# Replacements in an antibody Fv against bacterial dUTP diphosphatase

Target, bacterial dUTP diphosphatase: MEQPRVMRLHEAALLPTRAHEWDAGWDVHADETVVIRPGETVKVRTGIAVGVPVGQVCDVRSRSGLASRGVVVANSPGTIDAGYVGEVCVLLHNQVRELHRVNRGDRIAQLVFLPINTTPLREVNALDESERGGAGFGSTGK

Starting Fv, numbered sequentially along each chain: VH: QVQLQQPGTELVKPGASVKLSCKASGYTFTSHDMHWVKQRPGQGLEWIGHIDPFEGVSNYNEKFKRMATLTVDKSSSTAYMQLSSLTSEDSAVYYCARESSSGPNPLDYWGQGTSVTVSS VL: EIQMTQTTSSLSASLGDRVTISCRASQDIENRLNWYQQKPDGTVKLLIYYTNKLHSGVPSRFSGSGSGTDYSLTISNLEQEDIATYFCQQSFMQLTTFGGGTKLEIK

Predicted starting complex, target first:
Amino acid sequence: MEQPRVMRLHEAALLPTRAHEWDAGWDVHADETVVIRPGETVKVRTGIAVGVPVGQVCDVRSRSGLASRGVVVANSPGTIDAGYVGEVCVLLHNQVRELHRVNRGDRIAQLVFLPINTTPLREVNALDESERGGAGFGSTGK
Amino acid sequence: QVQLQQPGTELVKPGASVKLSCKASGYTFTSHDMHWVKQRPGQGLEWIGHIDPFEGVSNYNEKFKRMATLTVDKSSSTAYMQLSSLTSEDSAVYYCARESSSGPNPLDYWGQGTSVTVSS
Amino acid sequence: EIQMTQTTSSLSASLGDRVTISCRASQDIENRLNWYQQKPDGTVKLLIYYTNKLHSGVPSRFSGSGSGTDYSLTISNLEQEDIATYFCQQSFMQLTTFGGGTKLEIK
Repeated sequence: MEQPRVMRLHEAALLPTRAHEWDAGWDVHADETVVIRPGETVKVRTGIAVGVPVGQVCDVRSRSGLASRGVVVANSPGTIDAGYVGEVCVLLHNQVRELHRVNRGDRIAQLVFLPINTTPLREVNALDESERGGAGFGSTGK
Repeated sequence: QVQLQQPGTELVKPGASVKLSCKASGYTFTSHDMHWVKQRPGQGLEWIGHIDPFEGVSNYNEKFKRMATLTVDKSSSTAYMQLSSLTSEDSAVYYCARESSSGPNPLDYWGQGTSVTVSS
Repeated sequence: EIQMTQTTSSLSASLGDRVTISCRASQDIENRLNWYQQKPDGTVKLLIYYTNKLHSGVPSRFSGSGSGTDYSLTISNLEQEDIATYFCQQSFMQLTTFGGGTKLEIK
């Protein structure tokens, strides 16, 4: 599929990294230092922008190490659509009662690129019956 | 041309609130964070906080968190700062300043400032 | 919080002089240092960002240098319009802070 692109917004910005070429997630780094207080959500800049190809989406997902310490991406997964050319920013939320310091250069989230369906929704008057019926979001079907 | 338009003066009573405006023009309002900075007469500059006008997320200097509230109106490209429970220590010039989209993100354009006077 | 110190609060110089204004951070700020000019009427403008990068439209007689905790603004060939107060700012932390300012006057 078409290759996603990345750009540094300044010379000292850190490019996303992954440990292995088959890993889905690209670790993205903080481009500033910030203290996140208990219950606070803070926007953290990354110093990079990404080019998402048409037909793909880029998710901004929590890292498991940070999440296990109670620091998560607040709108996980975040969504970067094709055509967005601004700085990648991460909304971090501190779920615990202790301060959390993000240092510039820390890995604060991961980017995941996924193929998506871009065909328009078609309104219908009925959905075909299936084995599942309506059981997906409740214990009762239609 | 990038412009940040602020009213020149506000006169308020102690204990009252005031809502300061910053009308932006000449750029895409939602593409740049807006910052607010305080300067007491004859003193230096003190950062109050900033707001992302696209997401509406704001972050504050803890010193101001109990008295300052940042909001935006996307349709009028206007940023607002509400200051509450004012005292004479809050008499100052209050600037809005735009964050550059080029990192590492300086404050590249400033309003002319609003002079707030708190007196009985 | 990172403290930014401009030890010289006021400075007098003659037209044509070369002037250097110093700024010290309480910790390493990795070159995330900006300079602003505030004219006597209160107008504030960005001069230099990221230690030494000149903002658009700023005369080339302004330059910046430094690293770590120590930074400088230099004005070569001082002109009358340079009467102003100059502030440094660290943008290393999201909680950004400014120096106390250096007021420049022409003799």

All structures and binding outcomes here were computed predictions, not measurements.

## Design 1: VH N105D and VL S91R/Q94R

In the starting Fv, the first parent, VH N105 lay against target R45 and hydrogen-bonded to it, while VL S91 only grazed that arginine. VL Q94 contacted target E32 and V34 and hydrogen-bonded to E32 and the backbones of T33 and K43.

Computed binding went down sharply, and the parent was kept. The model could not place the variant reliably. Arginine may have fitted poorly among the many partners of VL Q94, but the three replacements could not be judged separately.

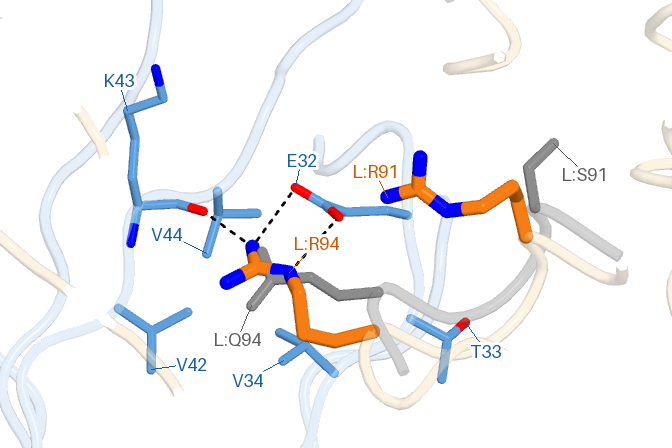
VL Q94R and S91R near target E32, T33, V34 and K43, with old side chains gray, new ones orange and target residues blue. Only one of the repeated predictions is pictured each time, with dashes for its possible hydrogen bonds; only those that persist from model to model count as bonds in the text.

## Design 2: VH N59D

VH N59, in CDR-H2, hydrogen-bonded to the backbone of target T41 and rested against V42.

With aspartate there, the Fv was far less likely to bind, by the model, and the replacement was dropped. No dependable binding geometry emerged. Asparagine can donate a hydrogen bond to a backbone carbonyl, whereas charged aspartate cannot, which may explain the loss.

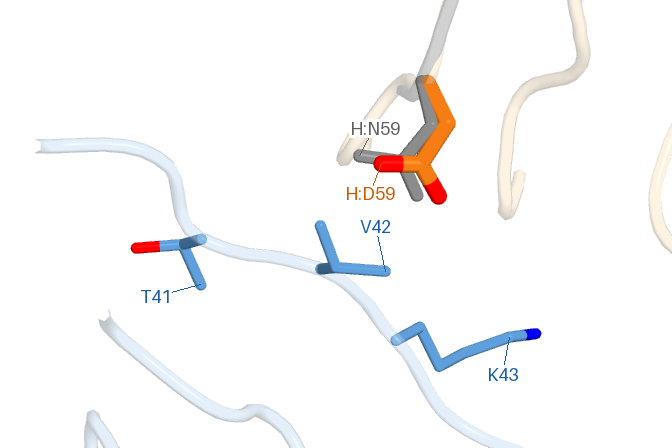
VH N59D laid onto the parent's pose, beside target T41, V42 and K43.

## Design 3: VH S101A/S102T/G103F

In CDR-H3, VH S101 and S102 had no consistent target contact, and VH G103 only brushed target L9 and H10.

The design ranked higher and became the parent. VH F103 lay against target H10, while VH A101 and T102 still found no steady partner. VL R32 gained a hydrogen bond to the backbone of target D31, but VH P104 left target H10 and VL K53 lost its salt bridge to target E11. The new ring plausibly covered the histidine better, although its neighbors may also have shaped the loop.

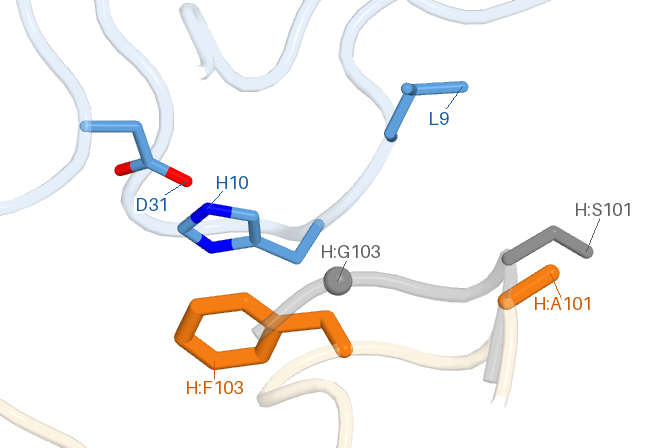
VH G103F and S101A with target L9, H10 and D31.

## Design 4: VH D52N

VH D52, in CDR-H2, sat against target K43 and formed a salt bridge with it. Asparagine kept the size and removed the charge.

This was predicted to diminish binding greatly, so the aspartate stayed. Although the variant had no trustworthy pose to inspect, so small a change of shape suggested that the lysine needed a negative partner here.

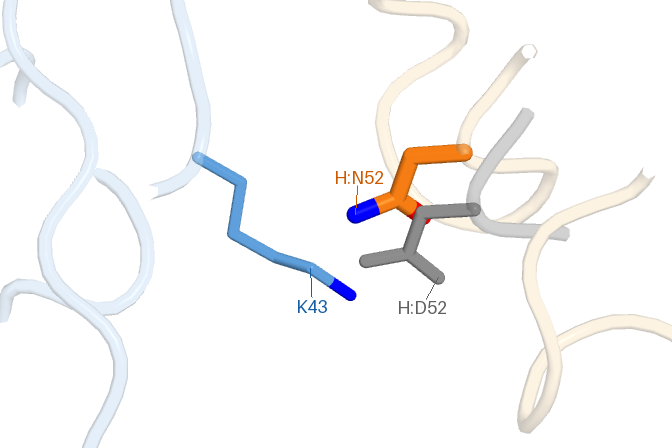
VH D52N beside target K43.

## Design 5: VL E30I/M93T

VL E30, in CDR-L1, lay along target R104 in a salt bridge. VL M93, in CDR-L3, touched target T33.

The pair ranked far lower than the parent and was discarded. The model did not settle on a complex. Losing the charge opposite target R104 was a likely cause, though shortening the methionine could have contributed.

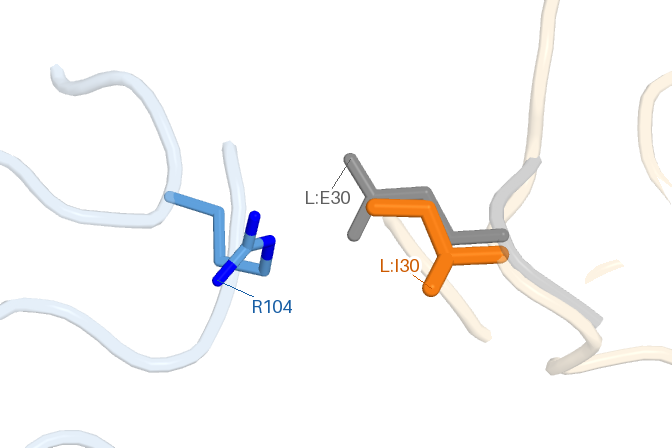
VL E30I superimposed on the parent's pose, next to target R104.

## Design 6: VL E30F/F92L

Here VL E30, the partner of target R104, became aromatic. Leucine replaced VL F92, whose backbone hydrogen-bonded to that of target T33.

Computed binding fell steeply, and the parent remained. Again the placement was too uncertain to read contacts from. This design and the previous one had both removed the glutamate, which cast suspicion on the missing salt bridge.

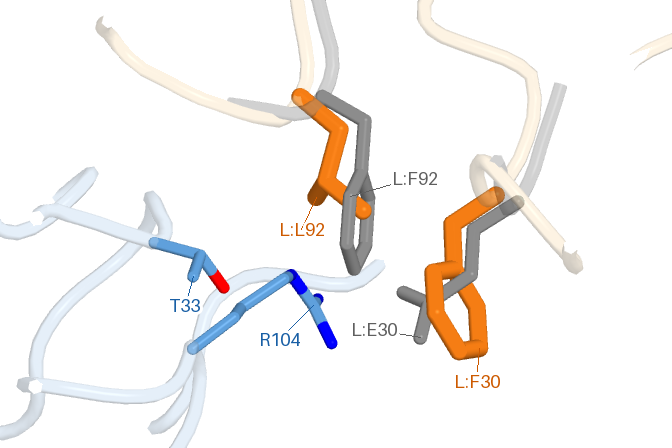
VL F92L and E30F with target T33 and R104.

## Design 7: VL F92L

The same CDR-L3 replacement was made alone, at the residue whose backbone paired with target T33.

It was predicted to boost binding and was carried forward. VL L92 kept the backbone hydrogen bond and added contact with target R104, probably because the branched side chain fitted beside the arginine better than the ring had. The loss in design 6 therefore pointed to VL E30F or to the combination: a useful replacement can be hidden by its companion.

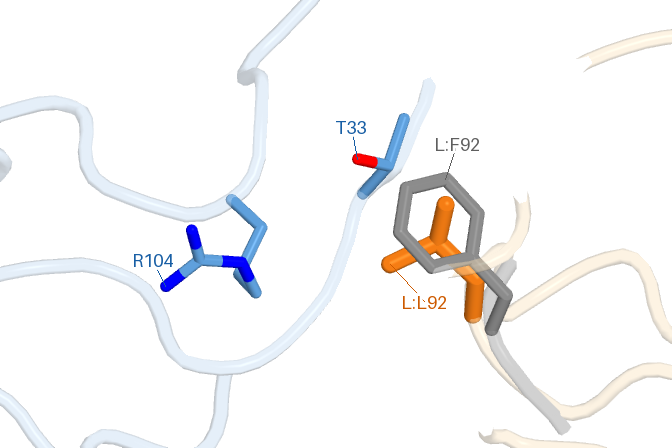
VL F92L with target T33 and R104.

## Design 8: VH D52Y/N59Q and VL E30Q

VH D52 and VL E30 formed salt bridges with target K43 and R104, respectively. VH N59 engaged target V42 and the T41 backbone.

The model rated this design much less likely to bind, and it was set aside. VH Y52 still touched target K43 and VL Q30 just reached target R104, but neither could pair charges. VH Q59 hydrogen-bonded to the backbone of target V35 instead. Elsewhere some contacts formed, while framework contacts with target R37 and E40 were lost. The additions apparently could not make up for the missing acids, though no single replacement could be blamed.

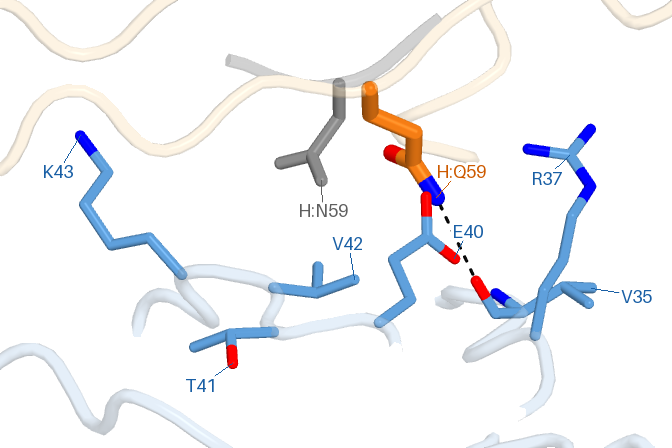
VH N59Q among target V35, R37, E40, T41, V42 and K43.

## Design 9: VH F54N/E55I

Neither VH F54 nor VH E55, both in CDR-H2, had a lasting contact with the target.

Computed binding went up, making this the new parent. VH I55 settled against target L91, while VH N54 remained without a steady partner. VL R32 fitted more closely against target D31, and VH K65 lost its salt bridge to target E40. A hydrophobic match between isoleucine and leucine was the simplest explanation, but neither replacement was tested alone.

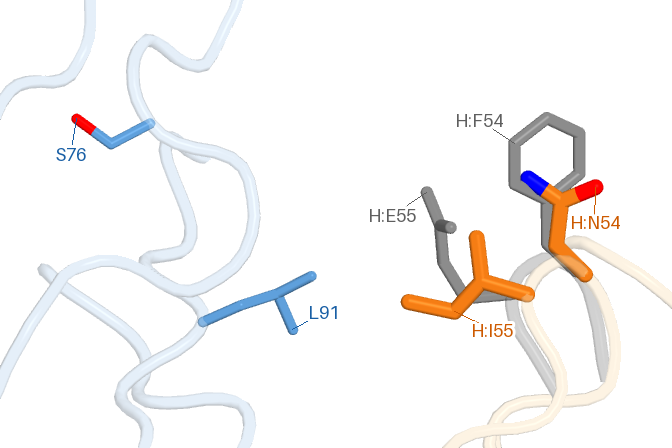
VH E55I and F54N with target S76 and L91.

## Design 10: VL L92F

VL L92, which touched target R104 and bonded to the T33 backbone, was returned to phenylalanine.

The reversion ranked lower, so leucine was retained. VL F92 kept the backbone bond but leaned on target T33 rather than R104, and VL R32 lost its close fit against target D31. As in design 7, side-chain contact with the arginine seemed the more useful arrangement.

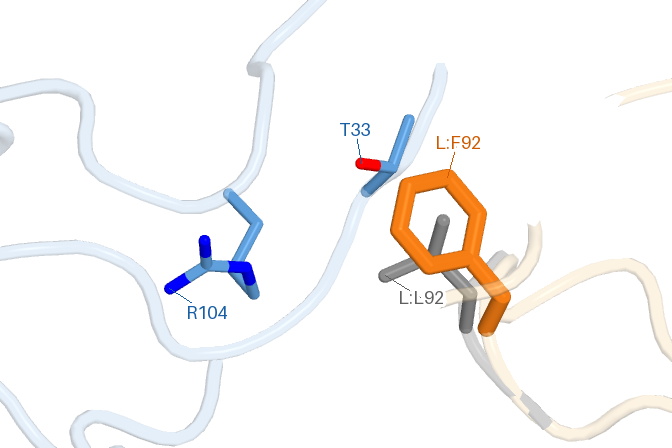
VL L92F with target T33 and R104.

## Design 11: VH D33N/D52Y

VH D33, in CDR-H1, and VH D52 both formed salt bridges with target K43.

Replacing them was predicted to diminish binding severely, and the parent stood. VH N33 hydrogen-bonded to the lysine, and VH Y52 contacted target V42 and K43 and bonded to the K43 backbone. VH N59 and E62 lost their close fit against target V42 and R37, respectively. The lysine still had neighbors, but neutral ones appeared to be poor substitutes for carboxylates.

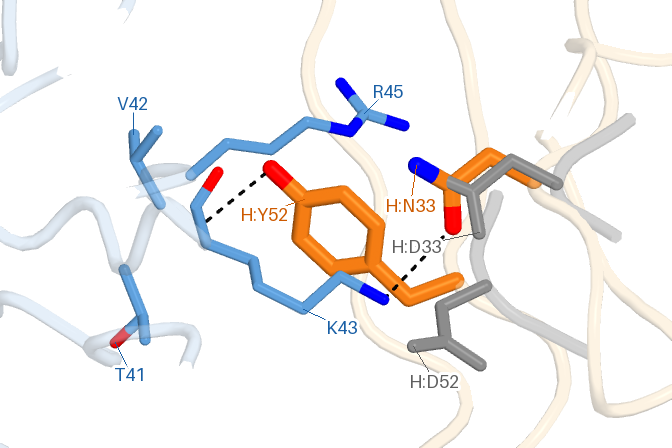
VH D52Y and D33N with target T41, V42, K43 and R45.

## Design 12: VH D52V and VL R32K/M93S

VH D52 paired with target K43, and VL M93 rested on target T33. VL R32, in CDR-L1, held target D31 through a salt bridge, a hydrogen bond to its backbone and close contact. It also lay against target R104 despite their like charges.

The design ranked far lower and was not kept. VH V52 touched the lysine without a salt bridge, and VL S93 hardly reached the threonine. VL K32 preserved the polar bonds to target D31 but lost the snug fit against D31 and R104. Any of these losses could have mattered.

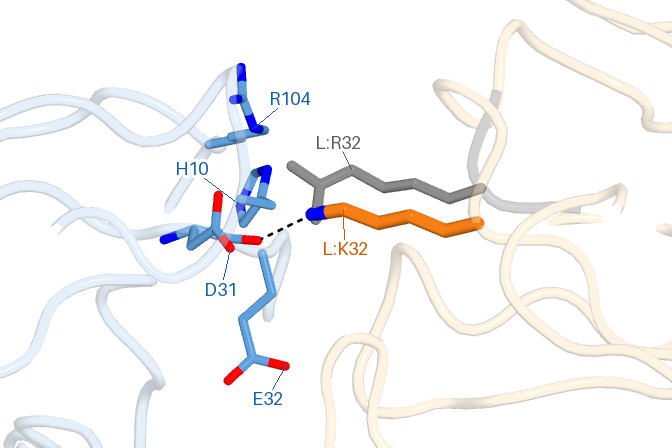
VL R32K with target H10, D31, E32 and R104.

## Design 13: VH S31N/I55R/F103L

VH S31 had no regular target partner, whereas VH I55 and F103 covered target L91 and H10, respectively.

By the model, binding became far less likely, and the parent was unchanged. No reliable pose was found. Placing a charge by the leucine and removing the ring from the histidine may both have hurt, but their effects could not be separated from each other or from VH S31N.

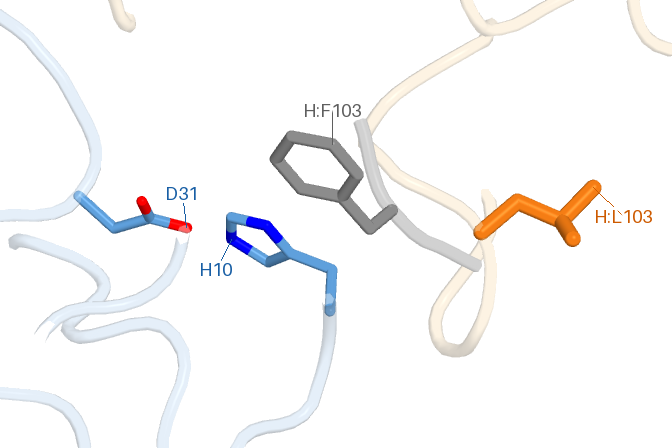
VH F103L laid onto the parent's pose, with target H10 and D31.

## Design 14: VL R32K

This time only VL R32, which engaged target D31 and R104, was replaced, with its positive charge conserved.

Computed binding went down by a wide margin, so arginine stayed. VL K32 lost the interactions with target D31 yet remained near the like charge of target R104. Lysine had kept the salt bridge in design 12, but lacked the close fit in both designs. Arginine's broad, flat guanidinium group probably supplied something that charge alone could not.

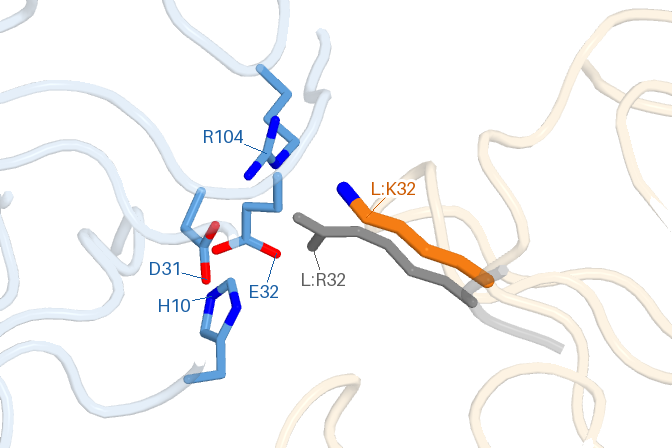
VL R32K amid target H10, D31, E32 and R104.

## Design 15: VH S58H and VL L92G

VH S58 made only glancing contact with target T41. VL L92 contacted target R104 and the T33 backbone.

The design ranked lower and was not adopted. Its pose shifted, leaving VH H58 without steady contact and VL G92 skimming target D31 and E32. VL M93 took over the backbone bond to target T33, while VH N59 lost its hold on target T41 and V42. Glycine may have loosened CDR-L3, though the histidine could also have moved the Fv.

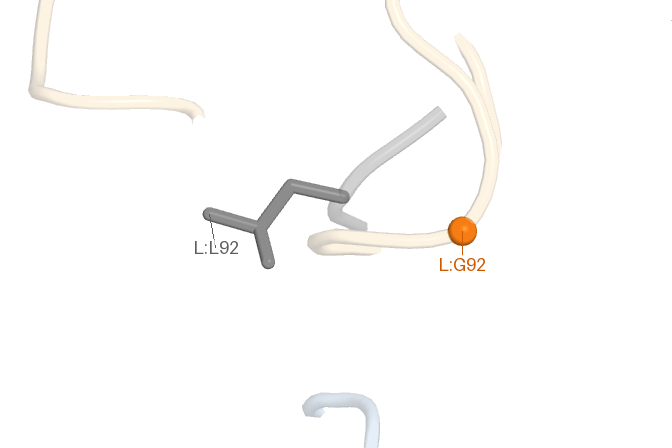
VL L92G, with the parent laid onto the new pose and no target residue near enough to draw.

## The final Fv

Design 9 was the best overall and ranked far higher than the start, with a confidently predicted interface. It carried VH F54N/E55I/S101A/S102T/G103F and VL F92L.

Final sequences: VH: QVQLQQPGTELVKPGASVKLSCKASGYTFTSHDMHWVKQRPGQGLEWIGHIDPNIGVSNYNEKFKRMATLTVDKSSSTAYMQLSSLTSEDSAVYYCARESATFPNPLDYWGQGTSVTVSS VL: EIQMTQTTSSLSASLGDRVTISCRASQDIENRLNWYQQKPDGTVKLLIYYTNKLHSGVPSRFSGSGSGTDYSLTISNLEQEDIATYFCQQSLMQLTTFGGGTKLEIK

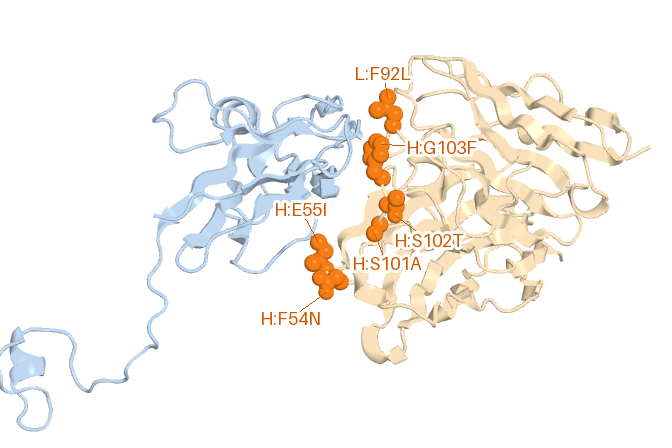
The whole final complex, with the target pale blue, the Fv pale orange and side chains that differ from the start as orange spheres.

## What the predictions favored

The predictions favored acids facing the target's basic residues: VH D52 and D33 at target K43, and VL E30 at target R104. Of these, only VH D52 was tested alone. They also favored arginine at VL 32 against target D31, and asparagine at VH 59 against the target T41 backbone. VL M93 and Q94 around target T33, VH E99 and N105 at target R45, and VH E62 at target R37 completed the interface, though their individual worth was not established.

Around this polar core, predicted gains came with hydrophobic side chains. Leucine at VL 92 beside target R104 had the most direct support, while phenylalanine at VH 103 on target H10 and isoleucine at VH 55 on target L91 each arrived with other replacements. The model disfavored designs that traded the core salt bridges for neutral contacts or stripped away those hydrophobic side chains, and even the seemingly mild VH D52N, VH N59D and VL R32K were replacements to avoid.